# Designing a minibinder for an HK97-gp10 family protein

This site poses a mixed chemical problem: a binder must satisfy the backbone of an exposed strand, cover nonpolar side chains on neighboring helices, and accommodate the charges around them. The target is an HK97-gp10 family putative phage morphogenesis protein from Senegalimassilia anaerobia. All structures and binding changes here are computed, and none has been checked by measurement.

Target sequence: MTVIVNEDNSDEWGRLFESSLRRALEEVGQVAEGYAKRLCPVDTGRLRNSITHVTGYGAKAVYIGTNVEYARYVEMGTSRHKEQPYLRPAAQNHIGQYRAIIENELRNG

Starting binder, 71 residues: PPSPEEEARYLEAFAEKTGFDGPPSEIDLGFIYVDEDGNLWSGSEEDAPEDALRFSLDLPEADIERLRALQ

The predicted pose of the binder on its target:
Amino acid sequence: MTVIVNEDNSDEWGRLFESSLRRALEEVGQVAEGYAKRLCPVDTGRLRNSITHVTGYGAKAVYIGTNVEYARYVEMGTSRHKEQPYLRPAAQNHIGQYRAIIENELRNG
Amino acid sequence: PPSPEEEARYLEAFAEKTGFDGPPSEIDLGFIYVDEDGNLWSGSEEDAPEDALRFSLDLPEADIERLRALQ
């Protein structure tokens, strides 16, 4: 029994599950990136154009963000300027949509 | 929420993908994360972990077991 479980299709189902989850998170990342770009304050477009997403090696997360050095001050504000969040709302305000993407992909994967 | 080690890997991957010259810890990221119990978390790396939003995914037990098995 134990040997059969270790050598049966469970490894294949595990790889298919991981692949499906990674695919779901990539789709979530694309959607979240779009929201972040729409919410992003626009001056020269530098910040908005730099917004992207990264899925990781562990297939458990997707991150959205930007490589622009002043981005965190836009998001969080400073003592002199009010915050203008775009990453937090992109991640948090659509969690139901992200849930549905993940559930649908895992159901059909 | 992701562990500090997972966050560090994602920060490094993000810096590499985007060509960020500075320390990865200066990058501001939002995240969407699935934990081993089937919870979907969303938040920002700059926020405290307890401020992240959590939503339970509607998954069969077999999928929860697979989440726990991910490395």

Each step makes substitutions in the binder and compares the result with the running best, initially the starting design.

## The binder's sheet and its flanks

Problem 1. Binder F31 rests on target Y63, and binder L57 on target R99 and I102. What does F31W/L57I do?

Solution. Predicted binding is reduced. W31 finds no new partner, while I57 trades target R99 for E103. Either substitution could be responsible.

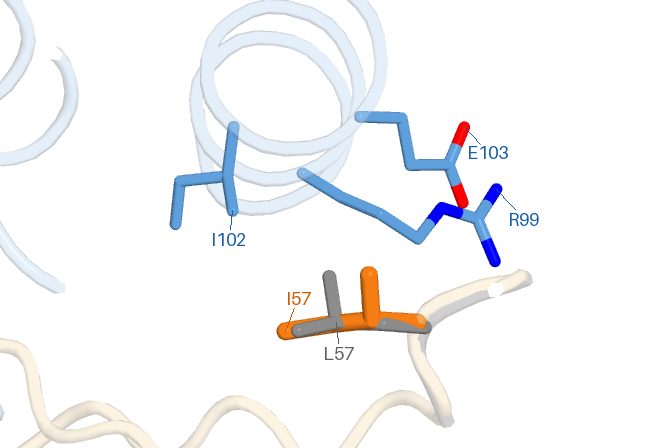
L57I beside target R99, I102 and E103, with the old side chain gray, the new one orange and target residues blue. The close-ups each come from a single predicted structure, whose polar contacts are dashed; only those that persist from model to model count as bonds in the text.

Problem 2. Binder G43, in the second strand, grazes target A91 and Q92. How does G43A fare?

Solution. The calculation disfavors it. Alanine adds no real packing, and binder S42 loses its backbone hydrogen bond to target Q92, suggesting that the methyl disturbs the strand.

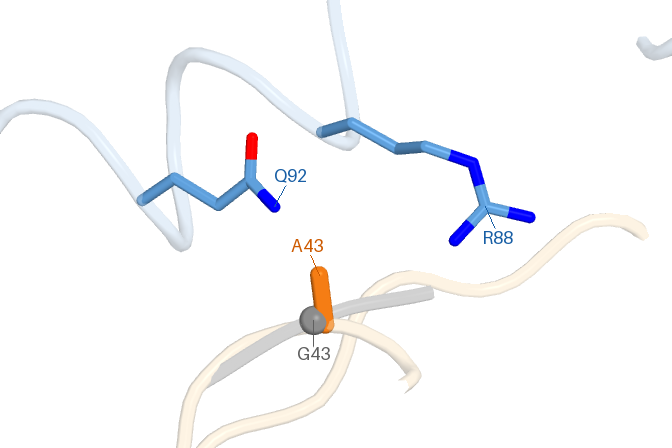
G43A with target R88 and Q92.

Problem 3. Binder K17 hydrogen-bonds to target T52 and H53, L40 lies against target I95, Y98, R99 and I102, and L53 meets target Q92. What follows from K17S/L40E/L53R?

Solution. A far weaker binder is expected, with no reliable placement on the target. Charge in the largely nonpolar surroundings of position 40 is a plausible cause, though not isolated.

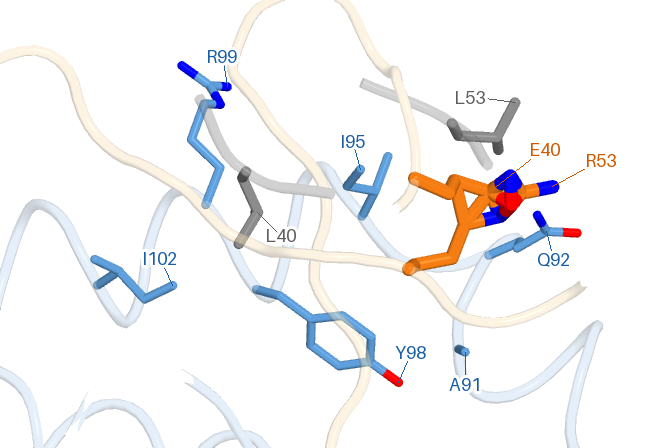
L40E/L53R, overlaid on the earlier pose, with target Q92, I95, Y98, R99 and I102.

Problem 4. Binder T18 contacts target N67, and binder L67 sits on target F17. What about T18Y/L67T?

Solution. Predicted binding is greatly reduced. Y18 hydrogen-bonds to the backbone of target S50 and T52, and T67 retains target F17. These contacts do not explain the loss, although threonine offers less nonpolar surface and suits helices less well.

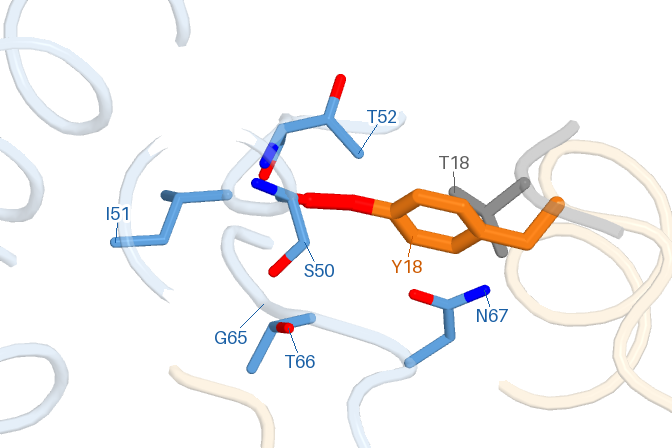
T18Y with target S50, T52, T66 and N67.

Problem 5. Binder S42 hydrogen-bonds with target A91 and Q92, while F31 touches target Y63. How does F31W/S42D compare?

Solution. It is predicted to weaken binding. W31 keeps its partner, but D42 loses serine's hydrogen bonds and brings charge beside target I95. That mismatch may matter, though F31W cannot be excluded.

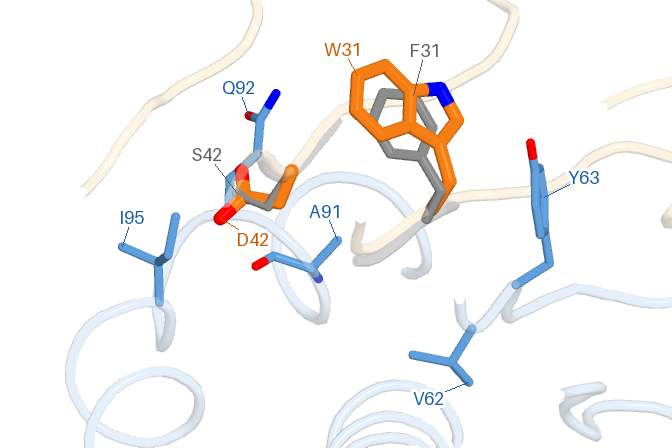
F31W/S42D with target Y63, A91, Q92 and I95.

## Where the sheet faces the target's helices

Problem 6. Binder V34 pairs its backbone with target K60. What happens with V34E?

Solution. The calculation strongly disfavors it and yields no dependable complex. Glutamate forms strands less readily than valine, and its charge probably lands near target L21, L25 and I102.

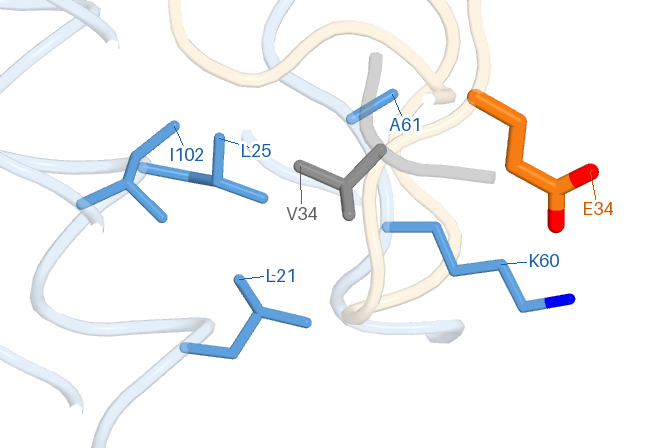
V34E, overlaid on the earlier pose, with target L21, L25, K60 and I102.

Problem 7. Binder L40 nestles among target I95, Y98, R99 and I102. What does L40W change?

Solution. Predicted binding is sharply reduced. Tryptophan retains only target I102, so the ring is probably too bulky to settle where leucine does.

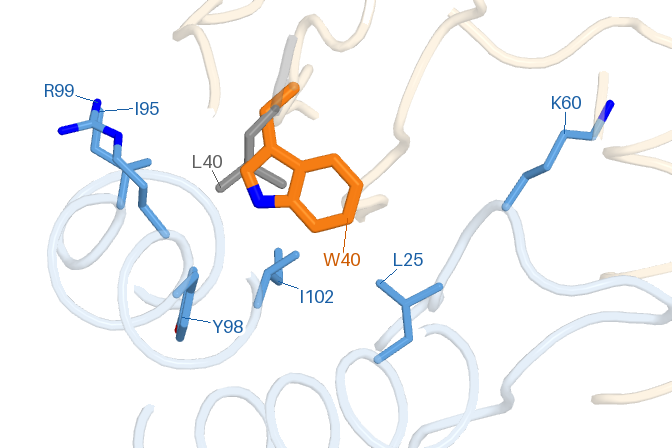
L40W with target I95, Y98, R99 and I102.

Problem 8. Binder I32 contacts target V28, V62, A91 and Y98, S44 touches target R88, and L67 meets target F17. How does I32W/S44T/L67K perform?

Solution. It is expected to reduce affinity greatly, and no credible pose emerges. W32 may overfill its pocket, or K67 may suit the aromatic patch poorly.

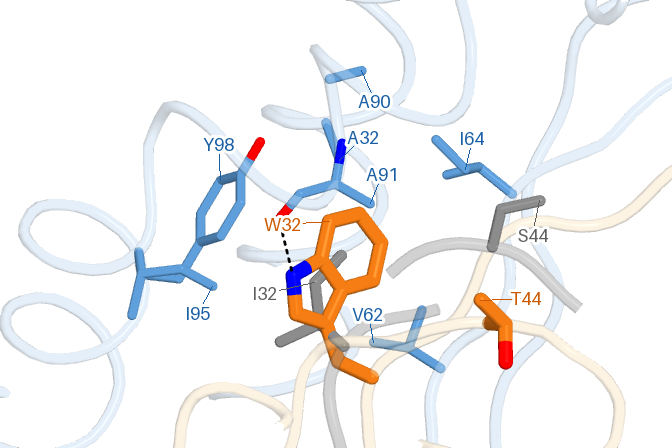
I32W/S44T with target V62, I64, A91 and Y98.

Problem 9. Binder S42 still hydrogen-bonds with target A91 and Q92. What is the effect of S42K?

Solution. A weaker binder is expected. Lysine lies against target Q92 and I95 without those bonds. Like aspartate, it apparently brings charge with no compensating partner.

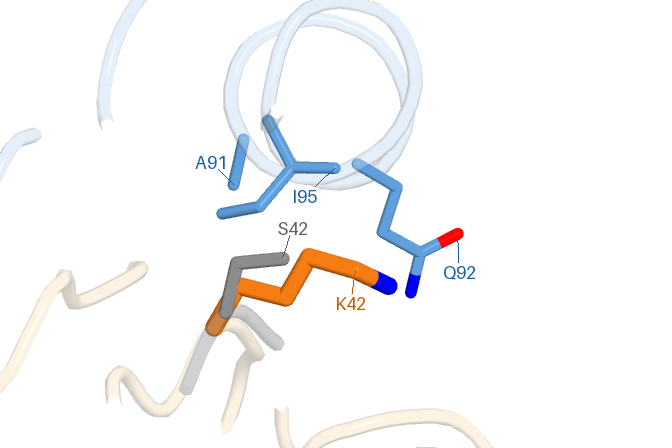
S42K with target A91, Q92 and I95.

## Around target R72, L87 and R88, and beyond

Problem 10. Binder E7 brushes target Y63, while D28 touches target R72 and L87 near the like-charged E75. What does E7L/D28E do?

Solution. Predicted binding is essentially unchanged. L7 remains peripheral. E28 keeps its packing and pairs with target T66 through the backbone, but binder Y10 and E26 lose hydrogen bonds, perhaps offsetting this.

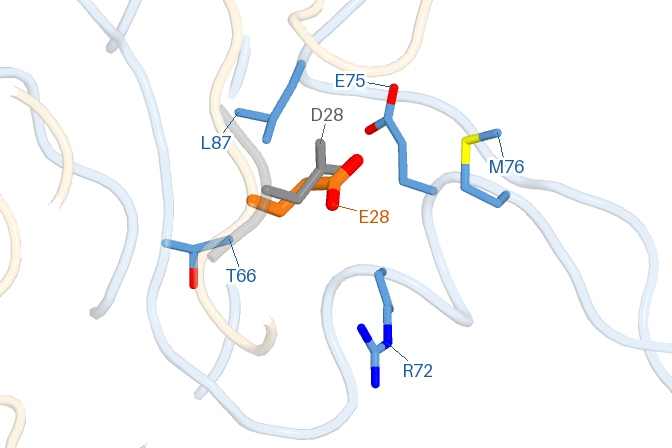
D28E with target T66, R72, E75 and L87.

Problem 11. Binder E46 rests on target M76, D47 grazes target R88, and Q71 has no steady partner. What about E46K/D47E/Q71R?

Solution. The calculation shows no clear preference. E47 forms a salt bridge with target R88 and R71's backbone bonds to target K60, while K46 withdraws from target M76. Gains and losses may cancel.

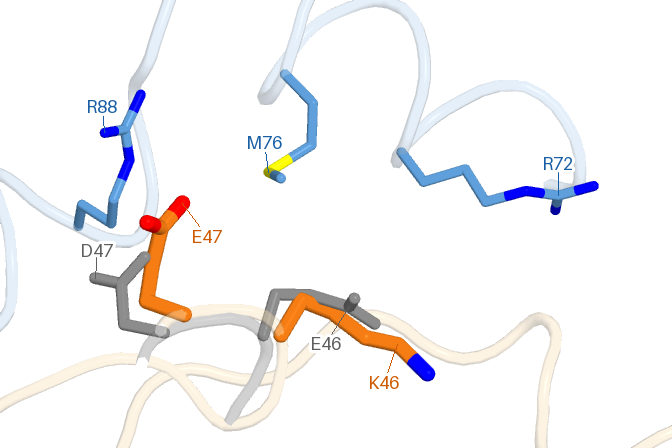
E46K/D47E with target R72, M76 and R88.

Problem 12. Binder G30 pairs its backbone with target I64. How does G30A fare?

Solution. Predicted binding is improved, making this the running best. The pairing survives, and the methyl reaches target I64 and L87. It likely fills a small nonpolar gap while restraining the strand.

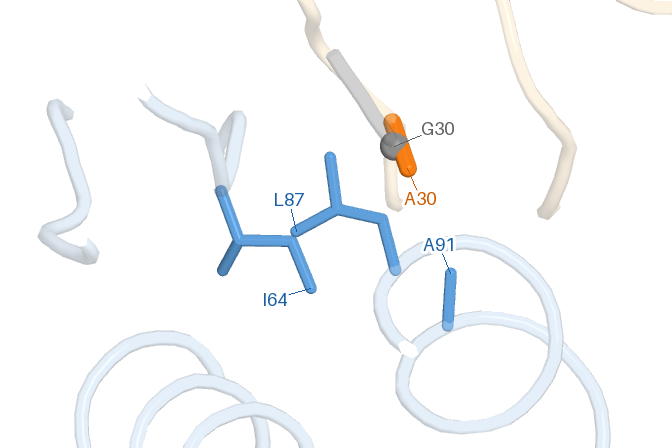
G30A with target I64, L87 and A91.

Problem 13. Binder E46 lies on target M76, and D63 on target F17. What follows from E46D/D63L?

Solution. The pair is predicted to strengthen binding and is carried forward. D46 forms salt bridges with target R72 and R88, while L63 spans target F17, L106 and R107. Better charge pairing and nonpolar coverage could both contribute.

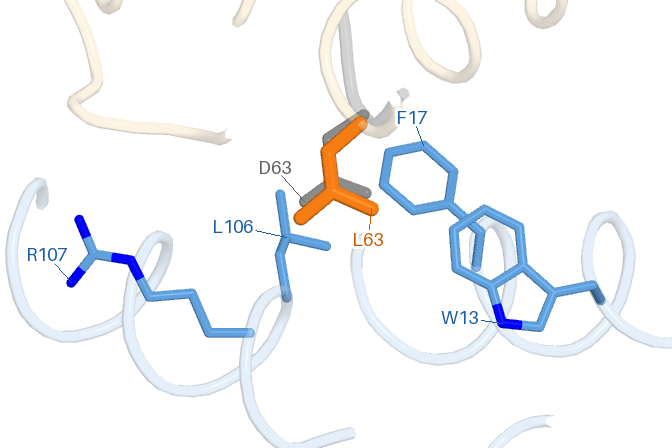
D63L with target W13, F17, L106 and R107.

## The target's strand edge and outer patches

Problem 14. Binder P2 touches target Y63, and F20 touches target N67. How does P2A/F20V compare?

Solution. It is disfavored by the calculation. A2 scarcely reaches target Y63, V20 keeps target N67, and binder D28 loses its salt bridge to target R72. The smaller side chains probably cover less surface.

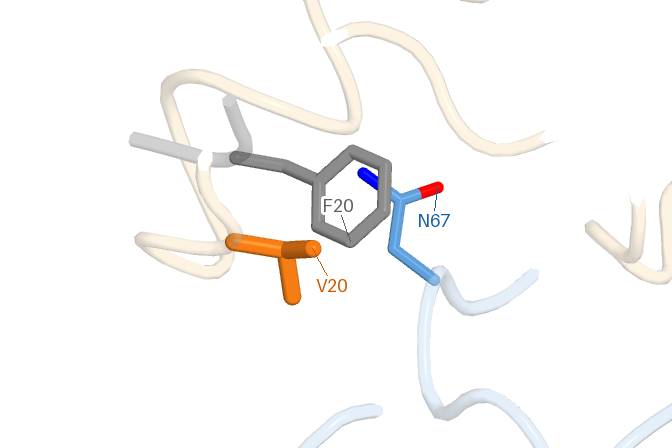
F20V with target N67.

Problem 15. Binder T18 and S44 hydrogen-bond to target N67 and R88 respectively, and L67 sits on target F17. What does T18L/S44D/L67Y do?

Solution. A much weaker binder is expected, despite D44 forming a salt bridge with target R88. L18 loses its hydrogen bond, and although Y67 retains target F17, binder L63 leaves target L106. The tyrosine may displace its helix, but blame cannot be assigned.

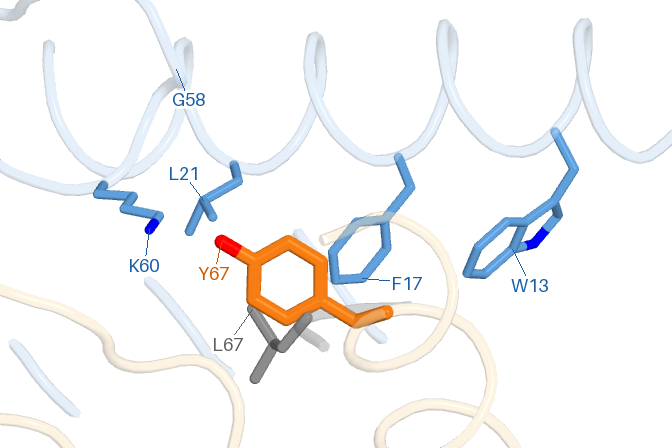
L67Y with target W13, F17 and L21.

Problem 16. Binder S3 has no steady contact. D28 pairs with target T66, touches target L87 and forms salt bridges with target R72 and R88. S42 hydrogen-bonds with target A91 and Q92. What about S3T/D28T/S42V?

Solution. The set is expected to enhance affinity and becomes the running best. T3 stays free, T28 keeps target T66 and L87 without the salt bridges, and V42 covers target A91, Q92 and I95. Uncharged, beta-branched residues may suit these strands, though neither is tested alone.

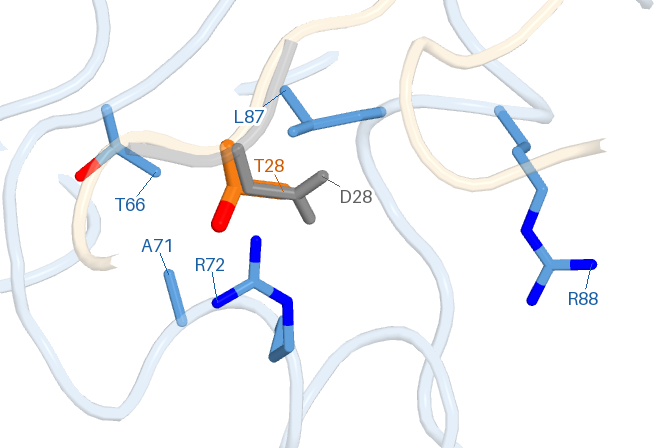
D28T with target T66, R72, L87 and R88.

Problem 17. Binder L29 rests on target Y63, while L40 now only skims target I95, Y98, R99 and I102. How does L29I/L40Q perform?

Solution. Predicted binding is greatly reduced, and the pose becomes uncertain. Glutamine may disrupt nonpolar packing, including the binder's own, or isoleucine's branching may fit poorly.

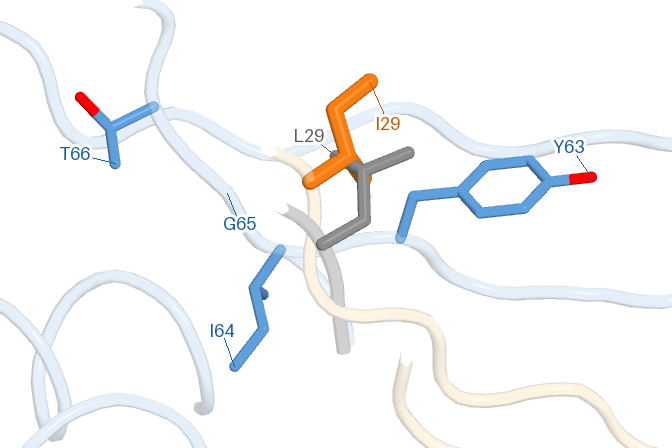
L29I with target Y63, I64, G65 and T66.

## What this target wants

The overall best comes from step 16 and carries S3T/D28T/G30A/S42V/E46D/D63L. Its interface is confidently modelled, with predicted binding far stronger than at the start.

Final binder: PPTPEEEARYLEAFAEKTGFDGPPSEITLAFIYVDEDGNLWVGSEDDAPEDALRFSLDLPEALIERLRALQ

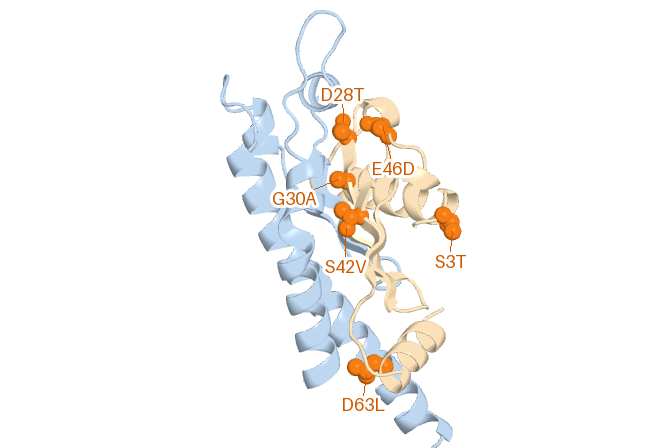
The final complex, with the target pale blue, the binder pale orange and substituted side chains as orange spheres.

The predictions favor a binder strand, positions 28 to 34, paired with target K60, V62, I64 and T66. It works with a small methyl at binder 30 and branched nonpolar residues at 32 and 34. Binder Y10 and F14 add aromatic cover over the target's strands.

Against the target's helices, the favored design has leucine at binder 40, 63 and 67, valine at 42, and aspartate at 46 beside target R72. Support for the residues at 42, 46, 63 and 67 comes from combined substitutions.

The predictions argue against charge at binder 34 or 42, tryptophan at 40 and alanine at 43, and less certainly against bulk at 32 or polarity at 40. A new salt bridge or hydrogen bond does not guarantee improvement, and well-fitted nonpolar packing appears the better guide.